Interviewer: A phenylalanine sits on a helix at this site, with acidic residues just beyond it and a strand nearby. The target is a response regulator from Bacillaceae, possibly a single domain of it, and the binder is a nanobody.

The target sequence is: MKRILIIDDEPSICASLEFALEDEYEVESTTDPDQGVQLIKESHYHLCLLDLKIGNRDGLDVLQEIKQEKPGMIVIMITPTARLNRQ

The starting nanobody is: QVKLEESGGGSVQAGGSLRLSCAASGHTSSILAVGWFRQVPGKEREGVARIKPSSGKTWYADSVRDRFTISQDNAKNTVYLQMNSLKLEDTAIYYCTLITWDSSGGYILADVWGQGTQVTVSS

Co-folded model of the target and the binder:
Amino acid sequence: MKRILIIDDEPSICASLEFALEDEYEVESTTDPDQGVQLIKESHYHLCLLDLKIGNRDGLDVLQEIKQEKPGMIVIMITPTARLNRQ
Amino acid sequence: QVKLEESGGGSVQAGGSLRLSCAASGHTSSILAVGWFRQVPGKEREGVARIKPSSGKTWYADSVRDRFTISQDNAKNTVYLQMNSLKLEDTAIYYCTLITWDSSGGYILADVWGQGTQVTVSS
Repeated sequence: MKRILIIDDEPSICASLEFALEDEYEVESTTDPDQGVQLIKESHYHLCLLDLKIGNRDGLDVLQEIKQEKPGMIVIMITPTARLNRQ
Repeated sequence: QVKLEESGGGSVQAGGSLRLSCAASGHTSSILAVGWFRQVPGKEREGVARIKPSSGKTWYADSVRDRFTISQDNAKNTVYLQMNSLKLEDTAIYYCTLITWDSSGGYILADVWGQGTQVTVSS
């Protein structure tokens, strides 16, 4: 089964995404973007789901760190609409 | 673009029942999951119930297991939350959420939220 890493600072959102994907993928998650980048360095994931805003960090900055470590990593951005439906 | 509209909230006495509805409109291809969260002001929001439209698989928070039932009507793009045996601690704003692939890009996962509907349980 292919492995997915979720990087999102809210545990309840991580759980919701795991529920959505767990039948098709082996899903792991972290609320800490620095741990997320480290996990990508140390392990093989087929896909990373990355929140656009992770605590005080911009998800696009985290994306650039991931691409520096593994340029071929497939990263899918999560577009949260937690306030006033920004989407 | 997907939009969610919750309805069915209101005030009810403890022990009573309410049924919440969540209607999805817009481009809703490839819905992976639909769910309900709730939030008491000043506290963290919590997951309540989830359903996978493709299989009918469900999940419930321990605090609502056996009292709440999530169900779907795929013909109407609507998900329901039947809430029975309501307690004072169920008072919260309930949000419908869905997770879907963005069919136009293929590289975006959308985590869409409704505006919320108030549920108030009184003794």

Numbering runs sequentially along each chain, with no antibody scheme. How do they meet?

Designer: Every structure and binding effect here is computed, not measured. That phenylalanine, target F19, is surrounded by binder A33 from CDR1 and R50, K52, K57 and W59 from CDR2. In CDR3, I99 rests on the same helix, while the L109 backbone hydrogen bonds to the target strand at M77 and T79.

Interviewer: Does I99P do anything to binding at all?

Designer: Yes, it is predicted to weaken it. Isoleucine lies against target S16, L17 and A20, whereas proline reaches only L17. The lost packing may be responsible, or proline's constraint on the CDR3 backbone. The starting design remains the running best.

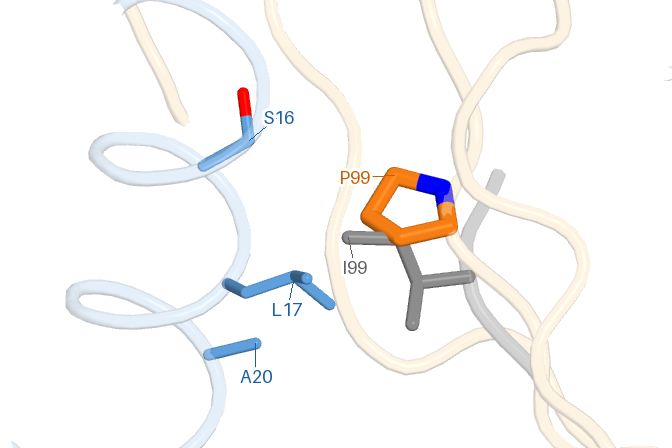
I99P beside target S16, L17 and A20, with the old side chain gray, the new one orange and target residues blue. Only one of the repeated predictions is pictured each time, with dashes for its possible hydrogen bonds; only those that persist from model to model count as bonds in the text.

Interviewer: Is the binder improved by V112Q?

Designer: It appears not; predicted binding is about the same. This CDR3 valine grazes target T81, and glutamine hydrogen bonds to it. Such a bond may only repay the cost of giving up water. Valine stays.

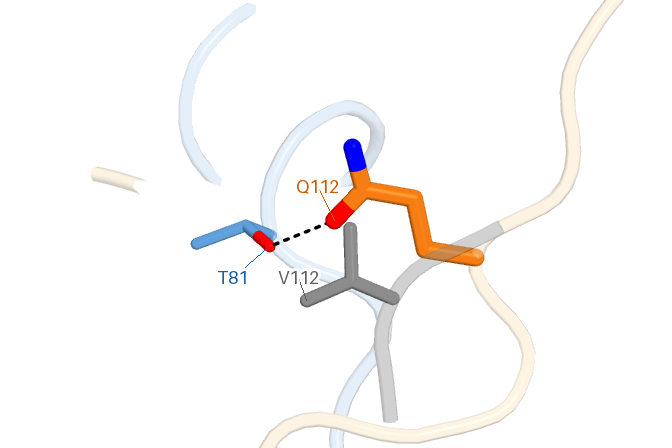
V112Q beside target T81.

Interviewer: Should K52F go into affinity maturation?

Designer: No; it is predicted to undermine binding severely. The lysine leans on target F19, hydrogen bonds to the A20 backbone and forms a salt bridge with D23. Phenylalanine cannot supply those polar interactions, which may explain the loss, though this candidate has no reliable bound structure to inspect.

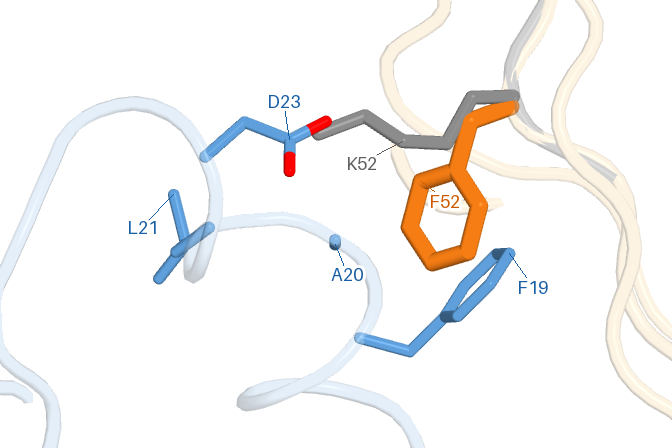
K52F laid onto the earlier design's pose, with target F19, A20, L21 and D23.

Interviewer: Does R50K push affinity up or down?

Designer: Neither direction, the predictions suggest. Arginine in CDR2 spans target A15, S16 and F19, while lysine keeps the charge and touches only F19. The extra reach seems dispensable, but the change brings no gain and is left behind.

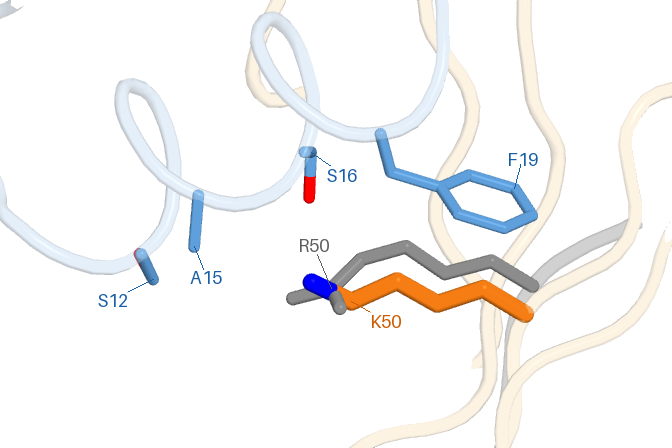
R50K with target S12, A15, S16 and F19.

Interviewer: Does Y107R have any effect on binding?

Designer: Yes, it strengthens predicted binding, and this candidate becomes the running best. The CDR3 tyrosine brushes target I76 and M77, and arginine only brushes I76, so local contacts don't explain the gain. The pose shifts, however. Binder L32 meets target A20, and binder K52 settles against target E22 while moving its hydrogen bond from the backbone of A20 to that of F19. Binder K57 loses its salt bridge to target D23.

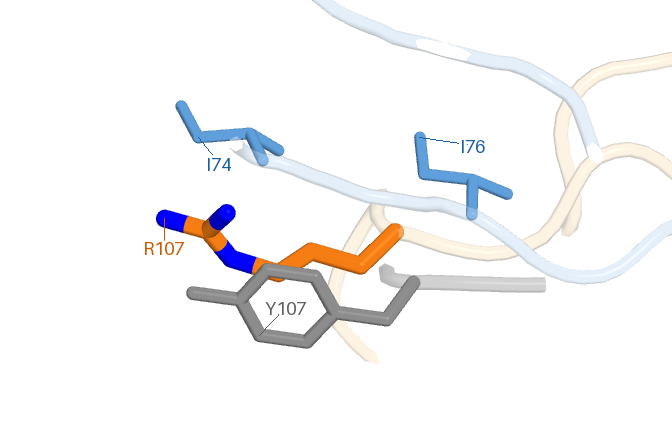
Y107R near target I74 and I76.

Interviewer: Is L109E an improvement?

Designer: Apparently not; modelled binding worsens. Leucine lightly touches a largely hydrophobic target patch: L17, L21, L49 and the strand from I76 to T79. Glutamate lies against target T81 instead, and in the shifted pose binder L32 and F37 lose contacts with the helix. A charge probably suits that patch poorly.

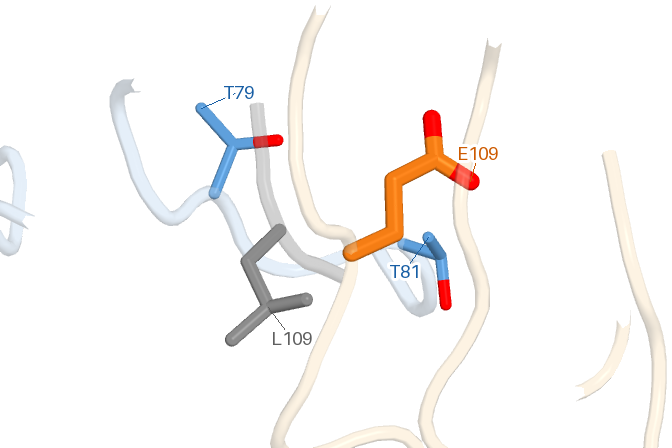
L109E with target T79 and T81, the old binder laid onto the new pose.

Interviewer: Does D102N belong in a maturation round?

Designer: It's optional; predicted binding is unaffected. Neither aspartate nor asparagine keeps a steady hold on the target from this CDR3 position, so removing the charge seems to matter little. The running best keeps aspartate.

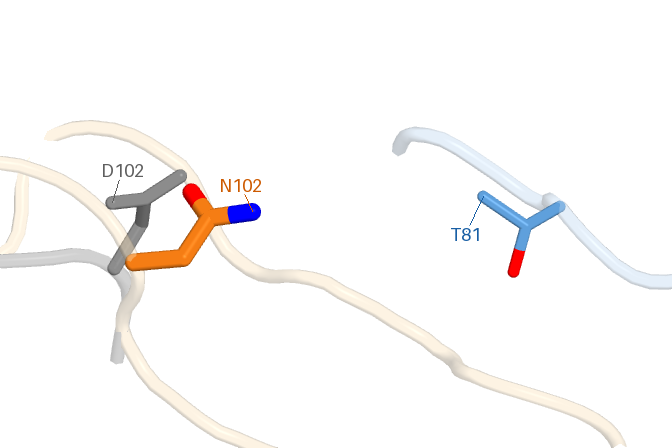
D102N shown with target T81.

Interviewer: Which way would you expect K52M to move affinity?

Designer: Down, and by a lot, in the prediction. In the running best, this lysine forms salt bridges with target E22 and D23 and hydrogen bonds to the F19 backbone. Methionine is similarly long but uncharged, and the candidate finds no convincing placement. With phenylalanine failing too, I infer that the lysine's charged tip matters.

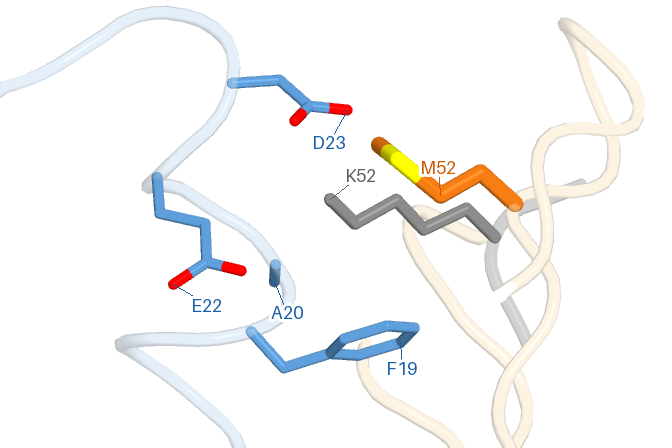
K52M with target F19, A20, E22 and D23.

Interviewer: Does D102Y do anything to binding?

Designer: Not really; it is computed to be neutral and isn't kept. Tyrosine, like aspartate, makes no lasting target contact. Elsewhere, binder K52 trades its salt bridges for a hydrogen bond to the target A20 backbone, while binder K57 regains target D23. The lysines appear able to rearrange their partners at little cost.

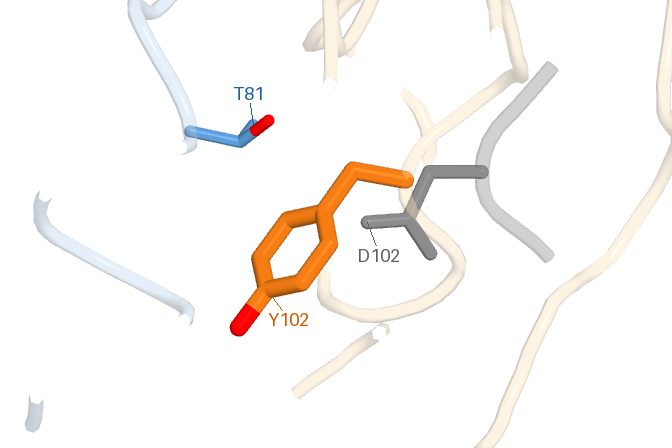
D102Y shown with target T81.

Interviewer: Is the binder better with T58Q, I99L, D102F and L109Y together?

Designer: It appears not; predicted binding is far worse, with no trustworthy pose. Beforehand, T58 in CDR2 skims target F19, binder I99 sits on the helix, D102 has no steady contact and L109 borders the hydrophobic patch. Tyrosine might crowd that patch, but no single change can be blamed.

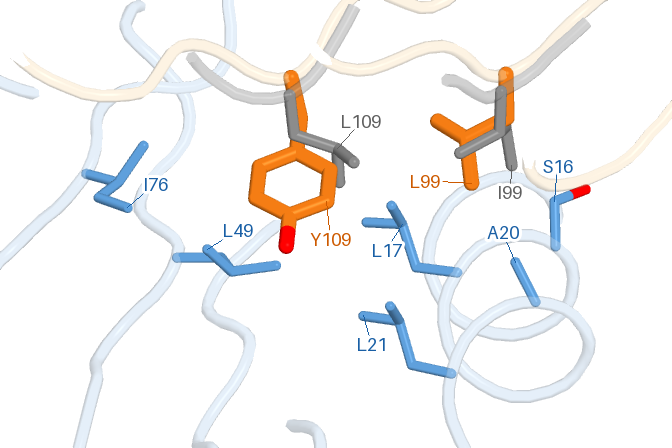
L109Y and I99L with target S16, L17, A20, L21, L49 and I76.

Interviewer: Should A110L be taken into maturation?

Designer: Optional again; modelled binding hardly moves. This CDR3 alanine just reaches target T79, and leucine finds no stable partner. The added hydrophobic bulk seems to go unused, so alanine stays.

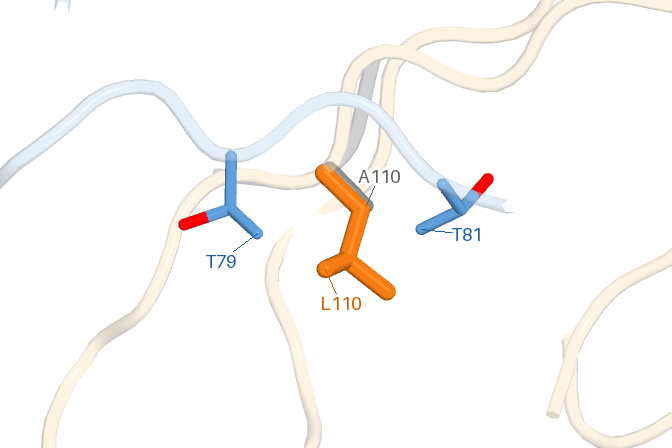
A110L with target T79 and T81.

Interviewer: I'd welcome your view on L32S, L109R, D111Y and V112G combined. Up or down?

Designer: Sharply down, by prediction. Serine at binder 32 only grazes target A20, where leucine sits snugly, and arginine at 109 leaves the patch apart from a touch on target T79. Tyrosine at 111 swaps aspartate's light contacts for packing against target T81, and glycine at 112 brushes target I13 and T81, where valine has no steady contact. The pose shifts, and framework F37 loses target I13 and S16. The individual effects can't be separated.

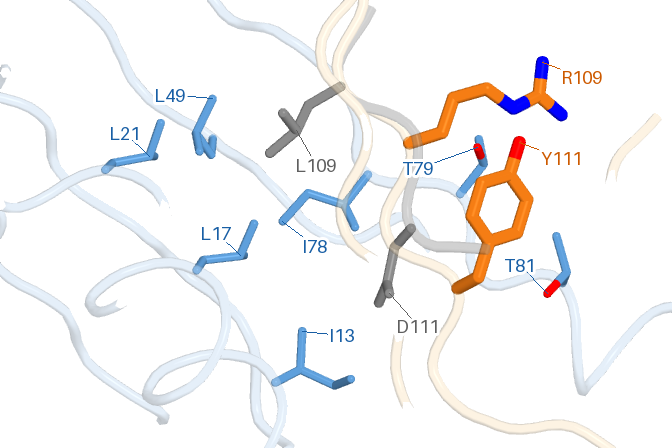
D111Y and L109R with target I13, L17, L21, L49, I78, T79 and T81.

Interviewer: Does I99T alter binding at all?

Designer: Not really; the prediction is neutral, and isoleucine stays. Threonine keeps target A20 but gives up S16 and L17. Proline's poorer showing here may therefore reflect its backbone constraint or the loss of A20, more than reduced packing in general.

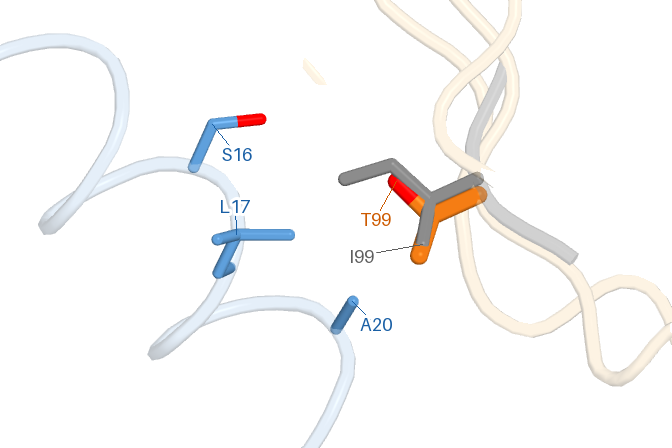
I99T beside target S16, L17 and A20.

Interviewer: Do K52R, R107Y, L109S and A110P together improve the binder?

Designer: It seems not; computed binding is far worse, and no dependable pose emerges. The candidate replaces the lysine facing target E22 and D23, reverses the helpful change at 107, shrinks the leucine at the hydrophobic patch and puts proline where alanine touches target T79. Arginine preserves the charge at 52, but this mixture can't tell us whether it would serve alone.

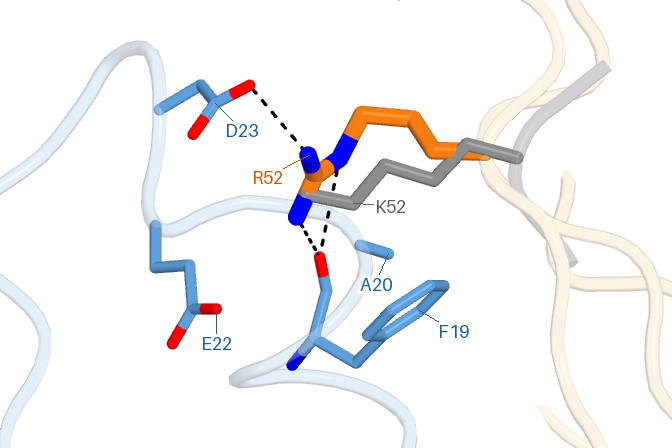
K52R with target F19, A20, E22 and D23.

Interviewer: Should L32F go forward?

Designer: No; it is expected to undermine binding. The CDR1 leucine rests on target A20, and phenylalanine reaches L21 as well. But binder W101 loses target L21, and binder K52 loses target E22 while gaining a bond to the A20 backbone. The larger ring may disturb its neighbours more than it helps.

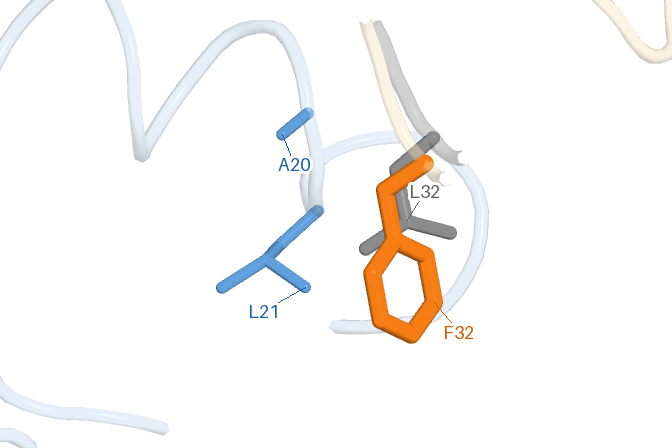
L32F beside target A20 and L21.

Interviewer: Does L109N send affinity up or down?

Designer: Down, as modelled. Asparagine hydrogen bonds to target T79 but gives up leucine's broad, light contact with the patch. As with glutamate, the pose shifts and binder L32 and F37 lose helix contacts. Since asparagine is uncharged, the shared problem is probably the loss of a hydrophobic side chain.

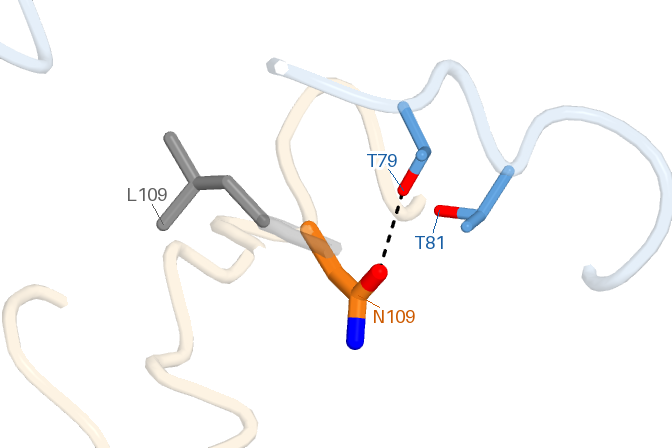
L109N with target T79 and T81, the old binder laid onto the new pose.

Interviewer: Does D111Y by itself do anything to binding?

Designer: Yes, it is predicted to strengthen it, and it joins Y107R in the running best. This CDR3 aspartate only skims target I13, I78, T79 and P80. Tyrosine nestles against target I13, S16 and L17, hydrogen bonds to S16 and pairs its backbone with that of T81. An aromatic ring plausibly suits this mostly nonpolar surface better than a carboxylate. The earlier combination containing it conceals that benefit.

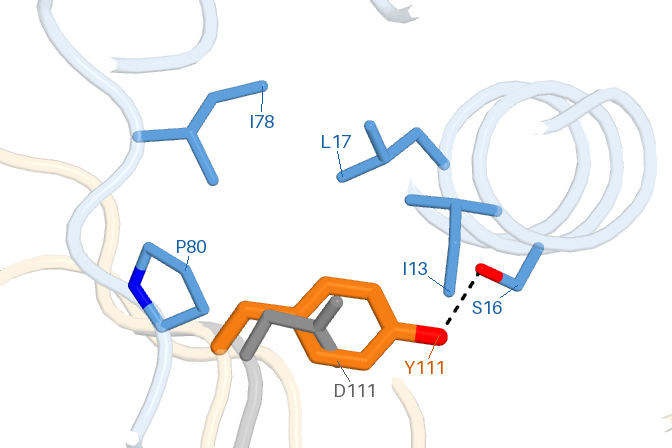
D111Y with target I13, S16, L17, I78 and P80.

Interviewer: Is the binder improved by A33W, I51G, K57T and L109I?

Designer: Apparently not; predicted binding falls steeply, and the candidate can't be placed with confidence. In the running best, A33 fits against target F19 and A20, binder I51 grazes F19, binder K57 pairs with target E22 and D23, and binder L109 touches the patch. Crowding by tryptophan, a loosened CDR2, lost charge or isoleucine's different shape could each contribute.

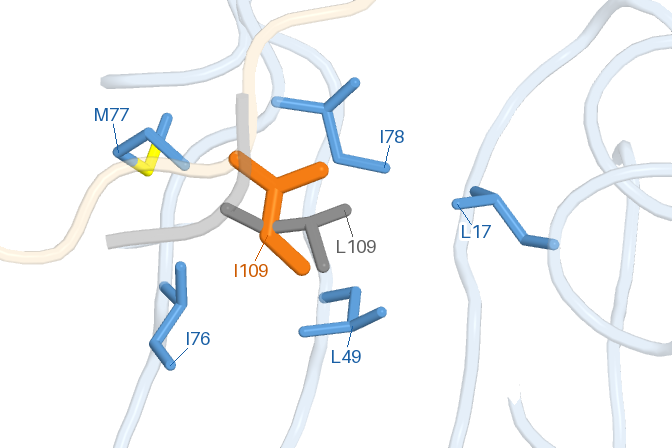
L109I with target L17, L49, I76, M77 and I78.

Interviewer: Should A33V, T97N, D102S and S104D go into maturation?

Designer: Yes; together they are predicted to boost binding, and all enter the running best. Valine keeps alanine's contacts with target F19 and A20 and adds S16. The other positions, all in CDR3, start without steady contacts. Now N97 brushes target I13 and S16, S102 brushes target L84, and D104 still has no partner.

Elsewhere, binder Q1 hydrogen bonds to target N85 and binder K57 to the target F19 backbone, while binder R45 loses its salt bridge to target E10 and binder F37 and R50 shed some packing. Valine's fuller fit may help, but the credit belongs to the group.

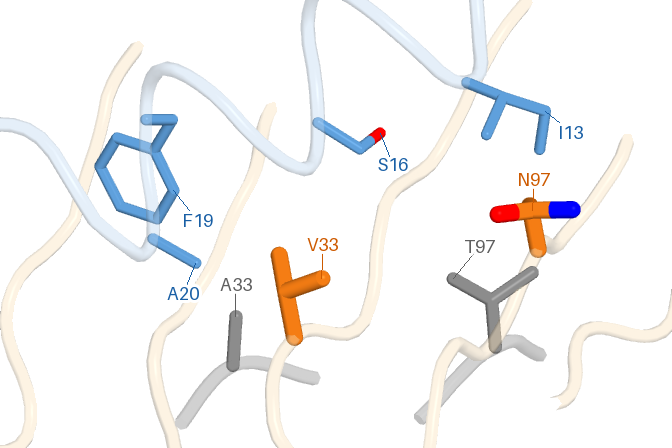
A33V and T97N with target I13, S16, F19 and A20.

Interviewer: Which design is best overall?

Designer: The one carrying A33V, T97N, D102S, S104D, Y107R and D111Y. It is predicted to bind far better than the start, with a confidently modelled interface.

Its sequence is: QVKLEESGGGSVQAGGSLRLSCAASGHTSSILVVGWFRQVPGKEREGVARIKPSSGKTWYADSVRDRFTISQDNAKNTVYLQMNSLKLEDTAIYYCNLITWSSDGGRILAYVWGQGTQVTVSS

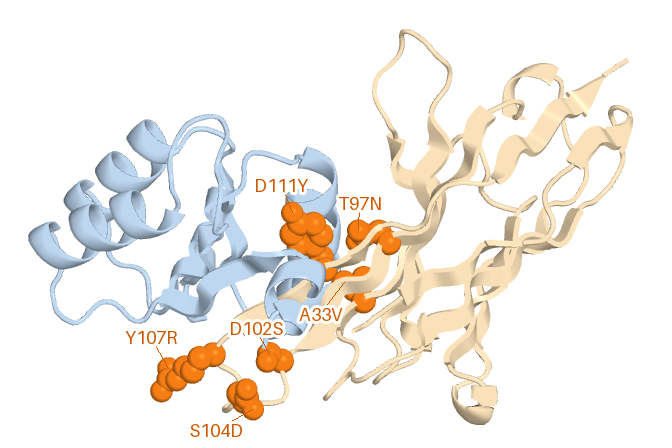
The whole final complex, with the target pale blue, the binder pale orange and side chains that differ from the start as orange spheres.

Interviewer: What does this target want from a binder?

Designer: The predictions favor enclosing target F19 with a compact residue at binder 33, alongside R50, K52, K57 and W59. Lysine also serves at 50. The lysines at 52 and 57 complement the target's acidic E22, D23 and E24, although the exact pairings vary. Along the helix, binder 32 prefers leucine to phenylalanine, and 99 accepts isoleucine or threonine.

At the strand, they favor hydrophobic packing combined with backbone pairing. In the final design, binder L109 lies against target L49, I76 and I78 and pairs with M77 and T79. Binder Y111 covers target I13 and I78 through P80 and pairs with T79 and T81. Arginine is preferred to tyrosine at binder 107, for reasons its contacts leave unclear.

The predictions argue against uncharged hydrophobic replacements at binder 52, polar or charged side chains at 109, and proline at 99.